How does a helical protein hold on to a surface of beta strands, where greasy side chains lie among threonines, histidines and backbone polar groups? Covering the hydrocarbon can pay for binding, but any polar group buried along with it gives up its water. That was the problem posed by a site on the putative nickel-responsive regulator from Trichlorobacter lovleyi. Every structure and outcome here was predicted by computer, and none was measured in an experiment.

The target sequence was: MGDITRFGISIDSDLLDSFDRLITRKGYQNRSEAIRDLIRATIVEEKMDAGHEEMVGTVTMVYNHHVRDLADKLTEHQHQHHHQVISALHVHLDAHNCLEVLVLKGSSAEIKQIADELLGVKGVKHGKLFLTSATPEHH

The starting binder, a minibinder of 85 residues, was: GLKDRIKNTVKEVVEDIAKIFGGEEQKEKVFNKEVEVYNEKTGKEYEVSFKELIEMAENGEIESFEEFLDILFQLISKVLLELLQ

Co-folded model of the target and the binder:
């Protein structure tokens, strides 16, 4: 745990109530978790707006390949976004579970949408999105 | 056992990544590529490669397949993202 700063804010009650309902729908456990994510996302968006850069990211997931229709659903979602999927890894972890990693290229919004759709499929476990800039070394 | 599962998984992952970035000749580069990962048990960051992950497994430093997956996900993602740049 690094240094932690505490601060307070004045905020309209109706706005805060709306925020609380929203973050509950999104699965956050508390305001601090949600606010930290918002702060991080805003900083990333500021950098992206300044450069209008394409992002590269990975979506990692584990799923049971014996679950009926799950592999088909994941394939259908990937096909719907084939322009953004530039590479994929598929690894058998054991007799029941597969690890899949998709390498995605696109705007931050496009990549986040694809990740949300894939990781929201029932039966997908251990889902995670990693993002970085797609701008290569300058040459 | 656990060691064998880890080693087989890492081998398959390294082969798949190498195929994306040039095939068999890239396997050693992928295998030895160090990236920074976050250890959830200690709360600290450390550098690791696929090679070092296998060494950790051989030395008994990885106690469960779930612990392995936590490290592996970060390692795969960061190696892929760095090689794409």
């Amino acid at each position: 745990m690094g240094d932690i700063t505490r601060f307070g804010i004045s905020i309209d009650s109706d706005l805060l109530d709306s925020f609380d309902r929203l973050i509950t729908r999104k699965g956050y456990q508390n305001r601090s978790e949600a606010i930290r994510d918002l702060i991080r996302a805003t900083i990333v968006e500021e950098k992206m707006d300044a450069g209008h850069e394409e992002m590269v990211g990975t979506v990692t997931m584990v799923y049971n390949h014996h679950v009926r229709d799950l592999a088909d659903k994941l394939t259908e979602h990937q096909h719907q976004h084939h322009h953004q999927v530039i590479s994929a890894l598929h690894v058998h972890l054991d007799a029941h579970n597969c690890l899949e990693v998709l390498v995605l290229k696109g705007s931050s919004a496009e990549i986040k949408q694809i990740a949300d759709e894939l990781l929201g499929v029932k039966g997908v476990k251990h889902g995670k999105l990693f993002l970085t800039s797609a701008t290569p070394e300058h040459h | 056992g656990l060691k064998d599962r880890i080693k087989n998984t890492v081998k398959e992952v390294v082969e798949d990544i190498a195929k994306i970035f040039g095939g068999e000749e890239q396997k050693e580069k992928v295998f030895n590529k160090e990236v920074e990962v976050y250890n959830e048990k200690t709360g600290k960051e450390y550098e690791v490669s696929f090679k070092e992950l296998i060494e950790m497994a051989e030395n008994g430093e990885i106690e469960s397949f779930e612990e392995f997956l936590d490290i592996l996900f970060q390692l795969i993602s960061k190696v892929l993202l760095e090689l794409l740049q």

Two binder helices lay against the strands. Helix 1 ran over the target's L89 and V91 and formed a salt bridge with its D94. Helix 4 stretched from the target's L93, across T60, V101 and F130, to V56 and T132. Each round altered the working design, meaning the best so far, and was judged against it.

Round 1 tried S77L/Q85Y, and the binder became far less likely to bind, by the model. Its S77 had hydrogen-bonded to the target's T58 and rested against F130, while Q85 only grazed T132 and S133. The variant could not be placed reliably, so its contacts were unknown. Leucine may have been too bulky for the serine's space, though the tyrosine could not be excluded as a cause.

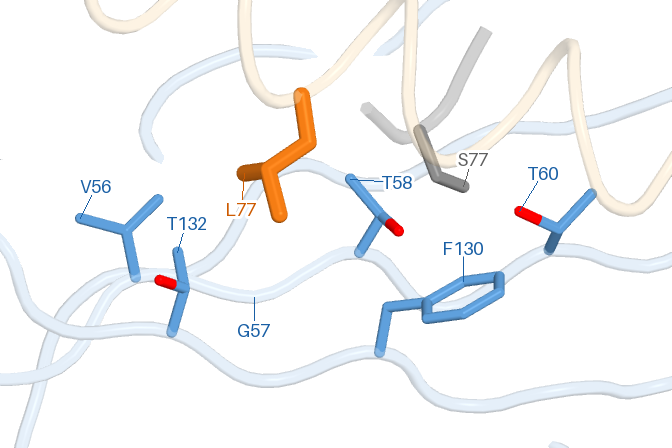
S77L near the target's T58 and F130, with the old side chain gray, the new one orange and target residues blue. Dashes in these pictures mark polar contacts in a single prediction; some don't hold up in repeat predictions, and the text doesn't count them.

Round 2 brought E12F/I17L/E66D, and predicted affinity stayed about level. The binder's E12 had lain against the target's V91, whereas phenylalanine only brushed V91 and H92. Leucine at 17 kept the contact with the target's L89, and aspartate at 66 kept the hydrogen bond to its H126. Two conservative swaps had preserved their roles, and the ring had found little to cover.

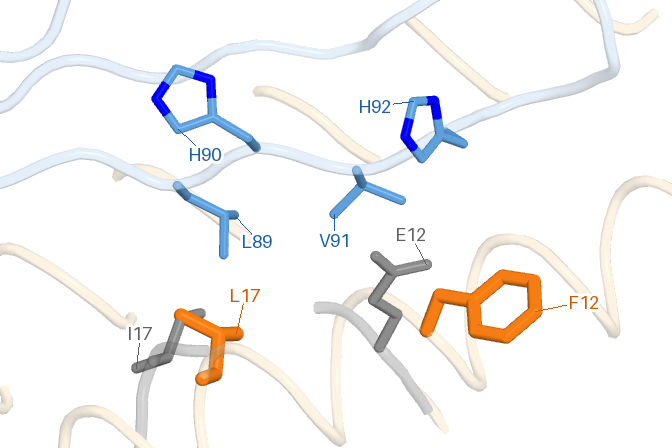
E12F and I17L beside the target's L89, H90, V91 and H92.

In round 3, R5A left the modelled interaction essentially unchanged. The binder's arginine had made the salt bridge with the target's D94, and alanine made no lasting contact. Why was that tolerated? Probably because an ion pair near water gains little over two separately hydrated charges.

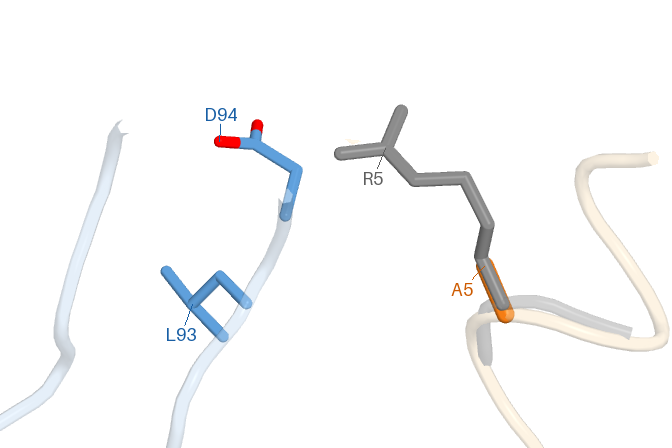
R5A near the target's L93 and D94.

With R5Y/I20Y/L81S in round 4, the modelled interface deteriorated sharply, and no dependable pose emerged. Besides the salt bridge, these changes disturbed the binder's I20, which had sat on the target's S87 and L89, and its L81, which had covered V56, G57, T58 and T132. Serine plausibly left that patch bare, but either tyrosine might also have interfered.

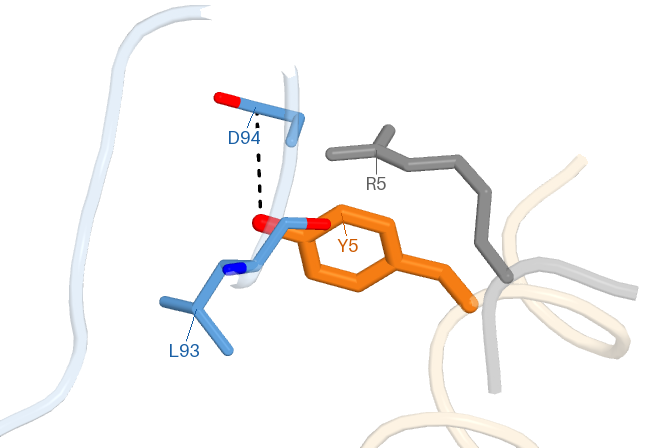
R5Y alongside the target's L93 and D94.

Round 5, R5E/F73L, was computed to be roughly neutral. Glutamate at binder position 5 had no steady partner. At 73, phenylalanine had reached the target's T60, V62, L99 and H126, and leucine retained only T60 and L99. The full reach of the ring seemed dispensable.

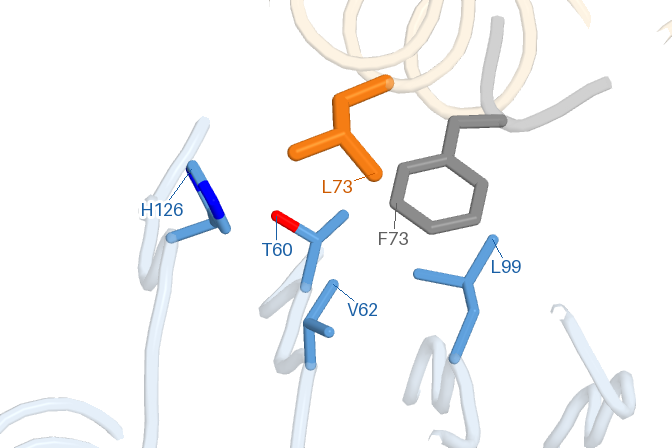
F73L among the target's T60, V62, L99 and H126.

Round 6 paired S77A/L81F, and predicted affinity increased. Alanine at binder position 77 gave up the hydrogen bond to the target's T58 but still touched T58 and F130. Phenylalanine at 81 kept the leucine's partners and extended to F130 and L131. A flat ring could plausibly settle over G57, where the target has no side chain, and alanine suits a helix, though neither change was tested alone. Elsewhere, the binder's T9 met the target's L93, and its D16 hydrogen-bonded to the backbone of H90. Both changes entered the working design.

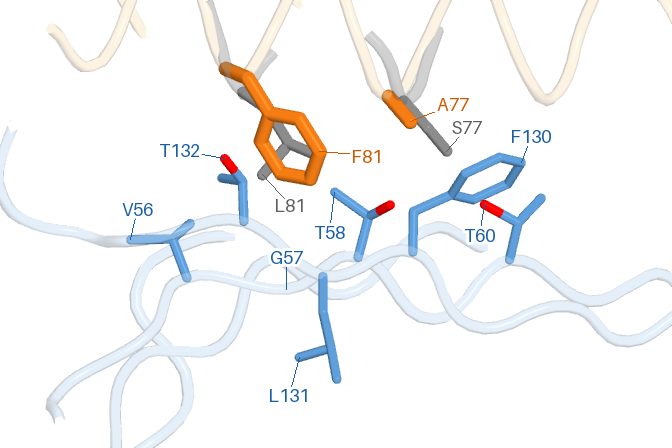
L81F and S77A against the target's V56, G57, T58, F130, L131 and T132.

Round 7 made L84Q/Q85H, and the modelled interaction got much weaker. The binder's L84 had lightly touched the target's V56 and V103; glutamine skimmed I86, S87 and V103. Histidine at 85 lost a faint contact with P136. Those differences looked small, but the binder's F81 also came away from the target's F130 and L131, and its I20 from S87. A more polar helix end may have unsettled the neighboring packing.

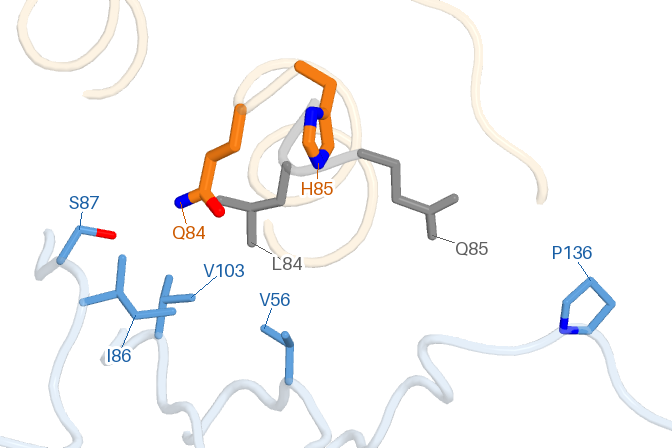
L84Q and Q85H near the target's V56, I86, S87, V103 and P136.

F73W, in round 8, was computed to be strongly unfavorable. The binder's phenylalanine had by now been touching the target's T60, V62, L99, H126 and F130. Tryptophan kept only T60 and turned up against K128, while the contacts recently gained by the binder's T9 and D16 disappeared. Since leucine had been tolerated here, the likely trouble was excess bulk.

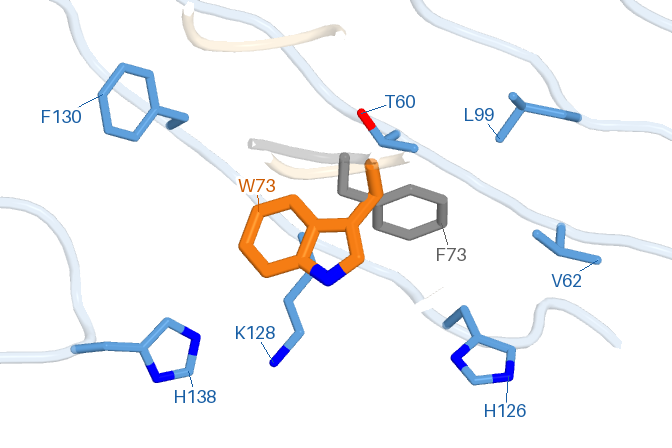
F73W with the target's T60, V62, L99, H126, K128 and F130.

Round 9 tested F81Y, and predicted affinity decreased steeply. Of the broad target patch under the binder's F81, tyrosine retained just T132. The binder's E12 and D16 also lost their hydrogen bonds to the target's backbone at H92 and H90. The only added group was a hydroxyl, which suggested that this spot had no room, or no polar partner, for it.

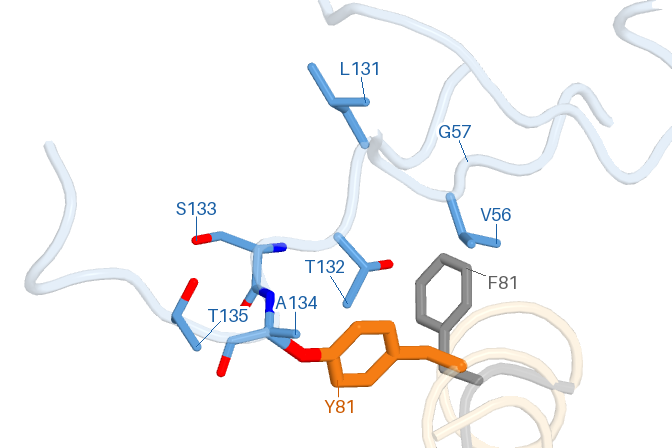
F81Y near the target's V56, G57, L131 and T132.

After F65R/L72E in round 10, the design was much less likely to bind, by the model. The binder's F65 had leaned on the target's L93, and its L72 had just reached L99. No trustworthy complex was obtained. Putting charges beside those leucines could have been costly, as could disturbing the binder's own hydrophobic packing.

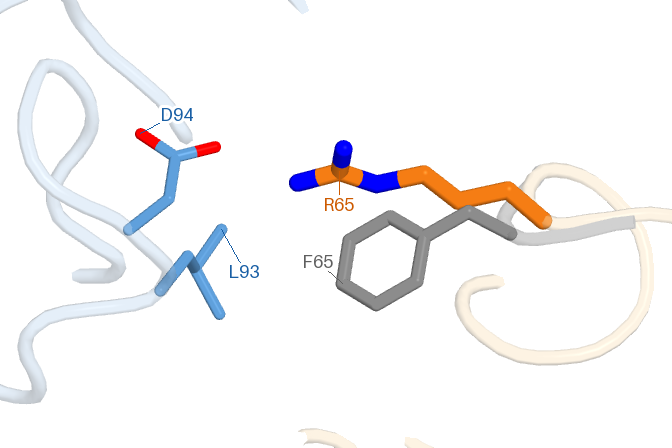
F65R by the target's L93 and D94, with the variant laid onto the earlier design's pose.

Round 11 combined V13W/I20L/A77L and proved highly unfavorable in the computation. The original binder residues had contacted the target's V91, its S87 and L89, and its T58 and F130, respectively. The new arrangement was too uncertain to read. Leucine at 77 had now appeared in two such variants, consistent with a tight space, although tryptophan at 13 could also have crowded the strand.

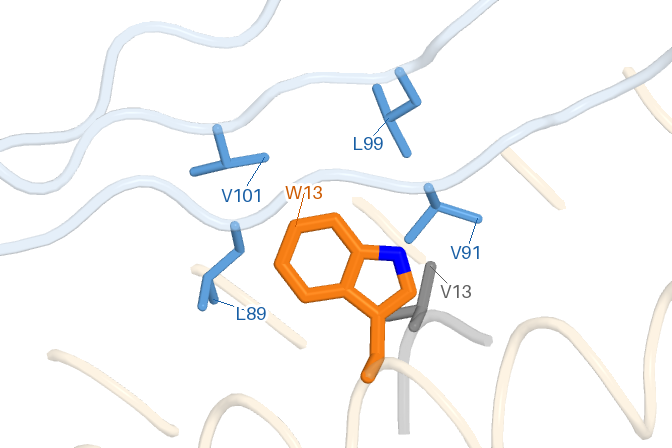
V13W near the target's L89, V91, L99 and V101.

Round 12 introduced F73D, and predicted affinity hardly moved. Aspartate at this binder position abandoned the target's V62, L99 and F130, but touched T60 and K128 and hydrogen-bonded to H126. A polar interaction, perhaps helped by the nearby positive lysine, may have compensated for the lost packing. Position 73 apparently accepted quite different chemistries, provided the side chain was not too large.

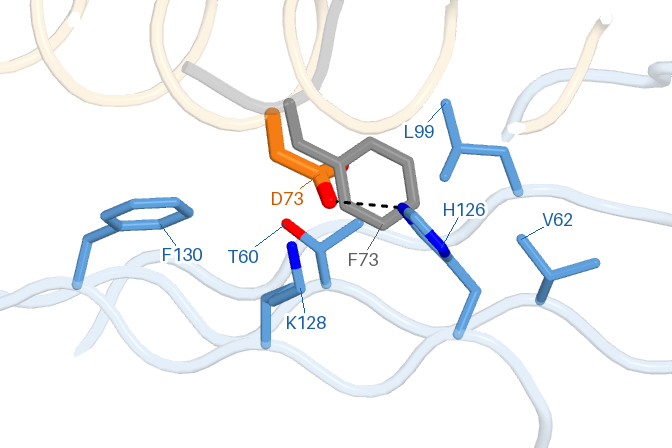
F73D among the target's T60, V62, L99, H126, K128 and F130.

For Q74V, in round 13, the modelled interface was about as good as before. Glutamine and valine at this binder position both lay against the target's F130, so the amide seemed to add nothing special.

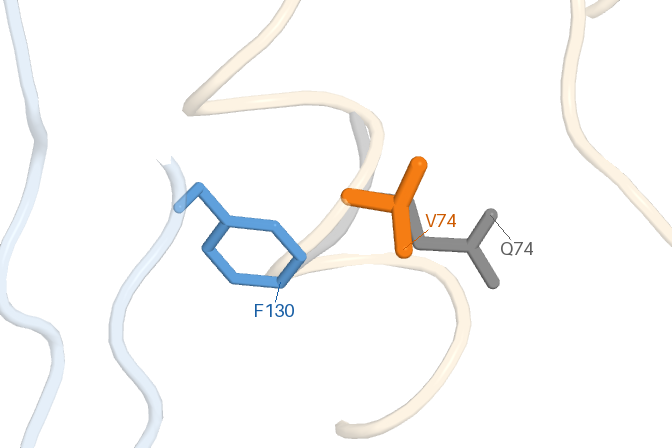
Q74V next to the target's F130.

Round 14 applied T9E/F81W/L84Y, and the modelled interaction got far weaker, with no credible placement of the binder. Its T9 had touched the target's L93, its F81 had filled the patch around G57, and its L84 had grazed V56 and V103. Larger rings at both 81 and 84 may have overfilled that end, while glutamate brought a charge toward a leucine. Their effects could not be separated.

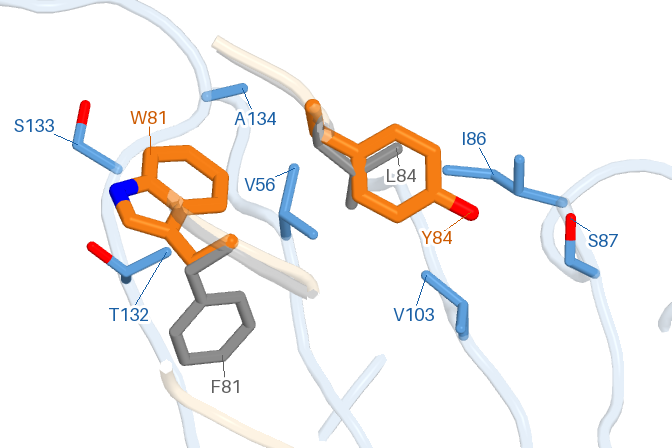
F81W and L84Y near the target's V56, V103 and T132, with the variant laid onto the earlier design's pose.

In round 15, R5M/E12F/I17S decreased predicted affinity. Methionine at binder position 5 lost the salt bridge, phenylalanine at 12 touched the target's V91 without the glutamate's hydrogen bond to the H92 backbone, and serine at 17 scarcely reached L89. The binder's E40 also came near the like-charged E33. Because losing R5 and introducing F12 had each been tolerated earlier, reduced cover of the target's L89 was a reasonable suspect, though unproven.

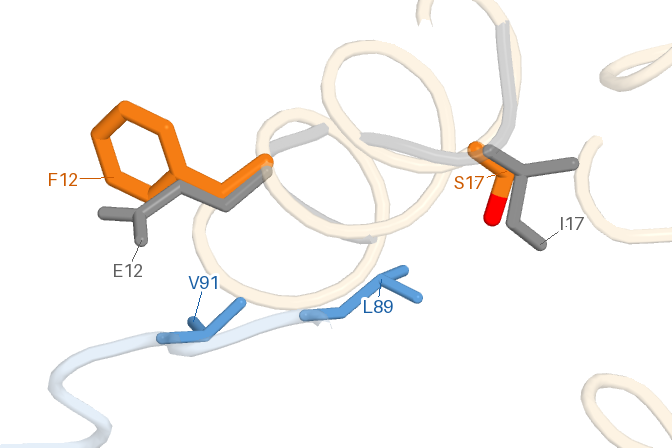
E12F and I17S by the target's L89 and V91, with the old binder laid onto the new pose.

Round 16 was D16E, and the modelled interface improved. The binder's aspartate had rested on the target's L89 and hydrogen-bonded to the H90 backbone; glutamate kept only the packing. The contacts therefore did not explain the gain, though glutamate's greater preference for helices may have contributed. E16 was carried forward.

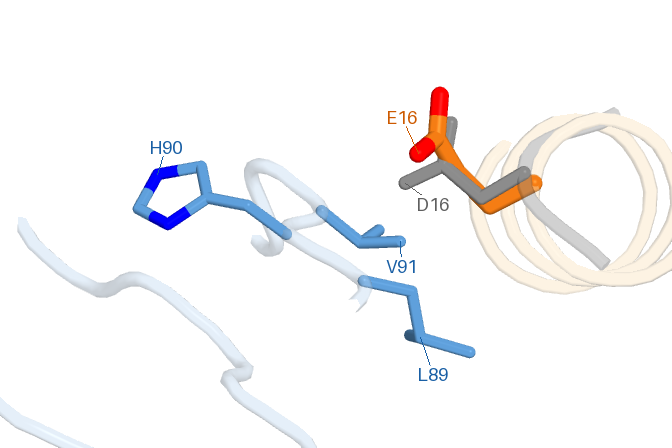
D16E beside the target's L89, H90 and V91.

Round 17 tried V13L/E40Q/F81N, and the modelled interface deteriorated badly. Leucine at binder position 13 still met the target's V91, and position 40 made no steady contact in either form. Asparagine at 81 touched and hydrogen-bonded to the target's T132 but left the rest of the patch. That lost nonpolar cover was the likeliest cause, echoing the tyrosine result.

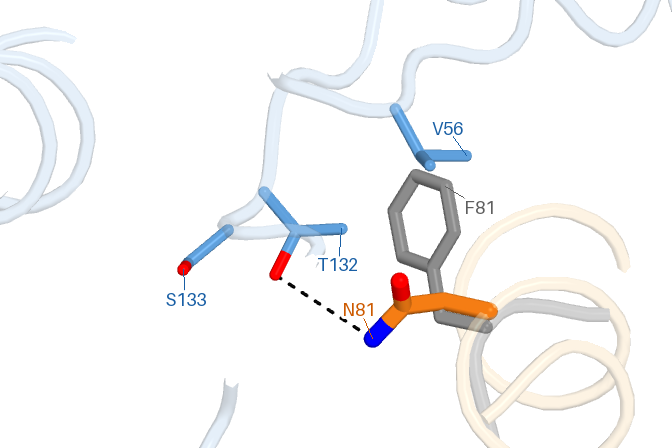
F81N near the target's V56, T132 and S133, with the old binder laid onto the new pose.

With N8R/T9I/L80I in round 18, the binder became more likely to bind, by the model. Its N8 had lacked a steady partner, but arginine hydrogen-bonded to the target's backbone at H92 and L93. Isoleucine at 9 offered L93 a wholly nonpolar neighbor in place of threonine. At 80, isoleucine settled on the target's T58 and V103, which leucine had only skimmed. The binder's R5 also reached the L93 backbone, and its L84 closed onto V56. Any of the three changes might have driven the gain, and all were kept.

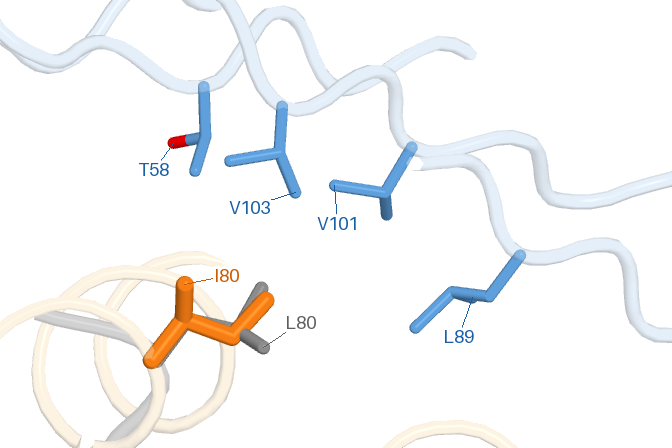
L80I among the target's T58, L89, V101 and V103.

That design was the best overall, with a confidently modelled interface, and it was predicted to be far more likely to bind than the start. It carried N8R/T9I/D16E/S77A/L80I/L81F.

Its sequence was: GLKDRIKRIVKEVVEEIAKIFGGEEQKEKVFNKEVEVYNEKTGKEYEVSFKELIEMAENGEIESFEEFLDILFQLIAKVIFELLQ

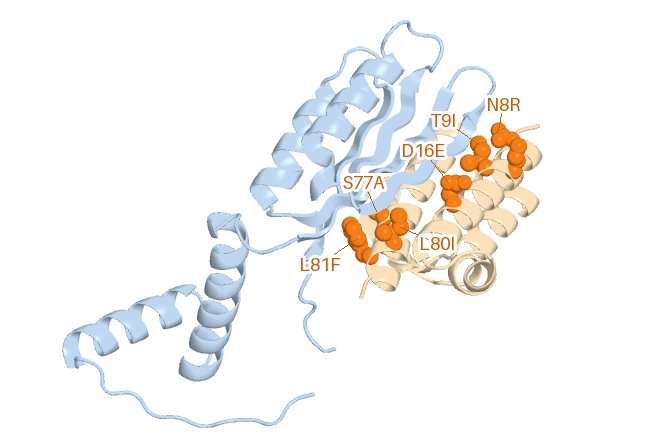
The final complex, with the target pale blue, the binder pale orange and side chains that differ from the start as orange spheres.

So what did this target want? Above all, the predictions favored closely fitted nonpolar side chains on binder helix 4: phenylalanine at 81 over the target's G57 and its neighbors, a small residue at 77 against F130, and aliphatic residues at 80 and 84 by V103 and V56. Position 73 accepted phenylalanine, leucine or aspartate, and 74 was also forgiving. On helix 1, they favored glutamate at 16 and hydrophobic residues at 17 and 20 on the L89 side, with isoleucine at 9 joining the binder's F65 and L69 around the target's L93. Arginine at 8 suited the adjacent backbone, whereas the salt bridge to D94 was optional.

The predictions argued most clearly against tryptophan at 73 and tyrosine at 81. With less certainty, because those changes came in groups, they also disfavored bulk at 77, small polar residues or tryptophan at 81, a polar residue at 84, and charges at 65 and 72.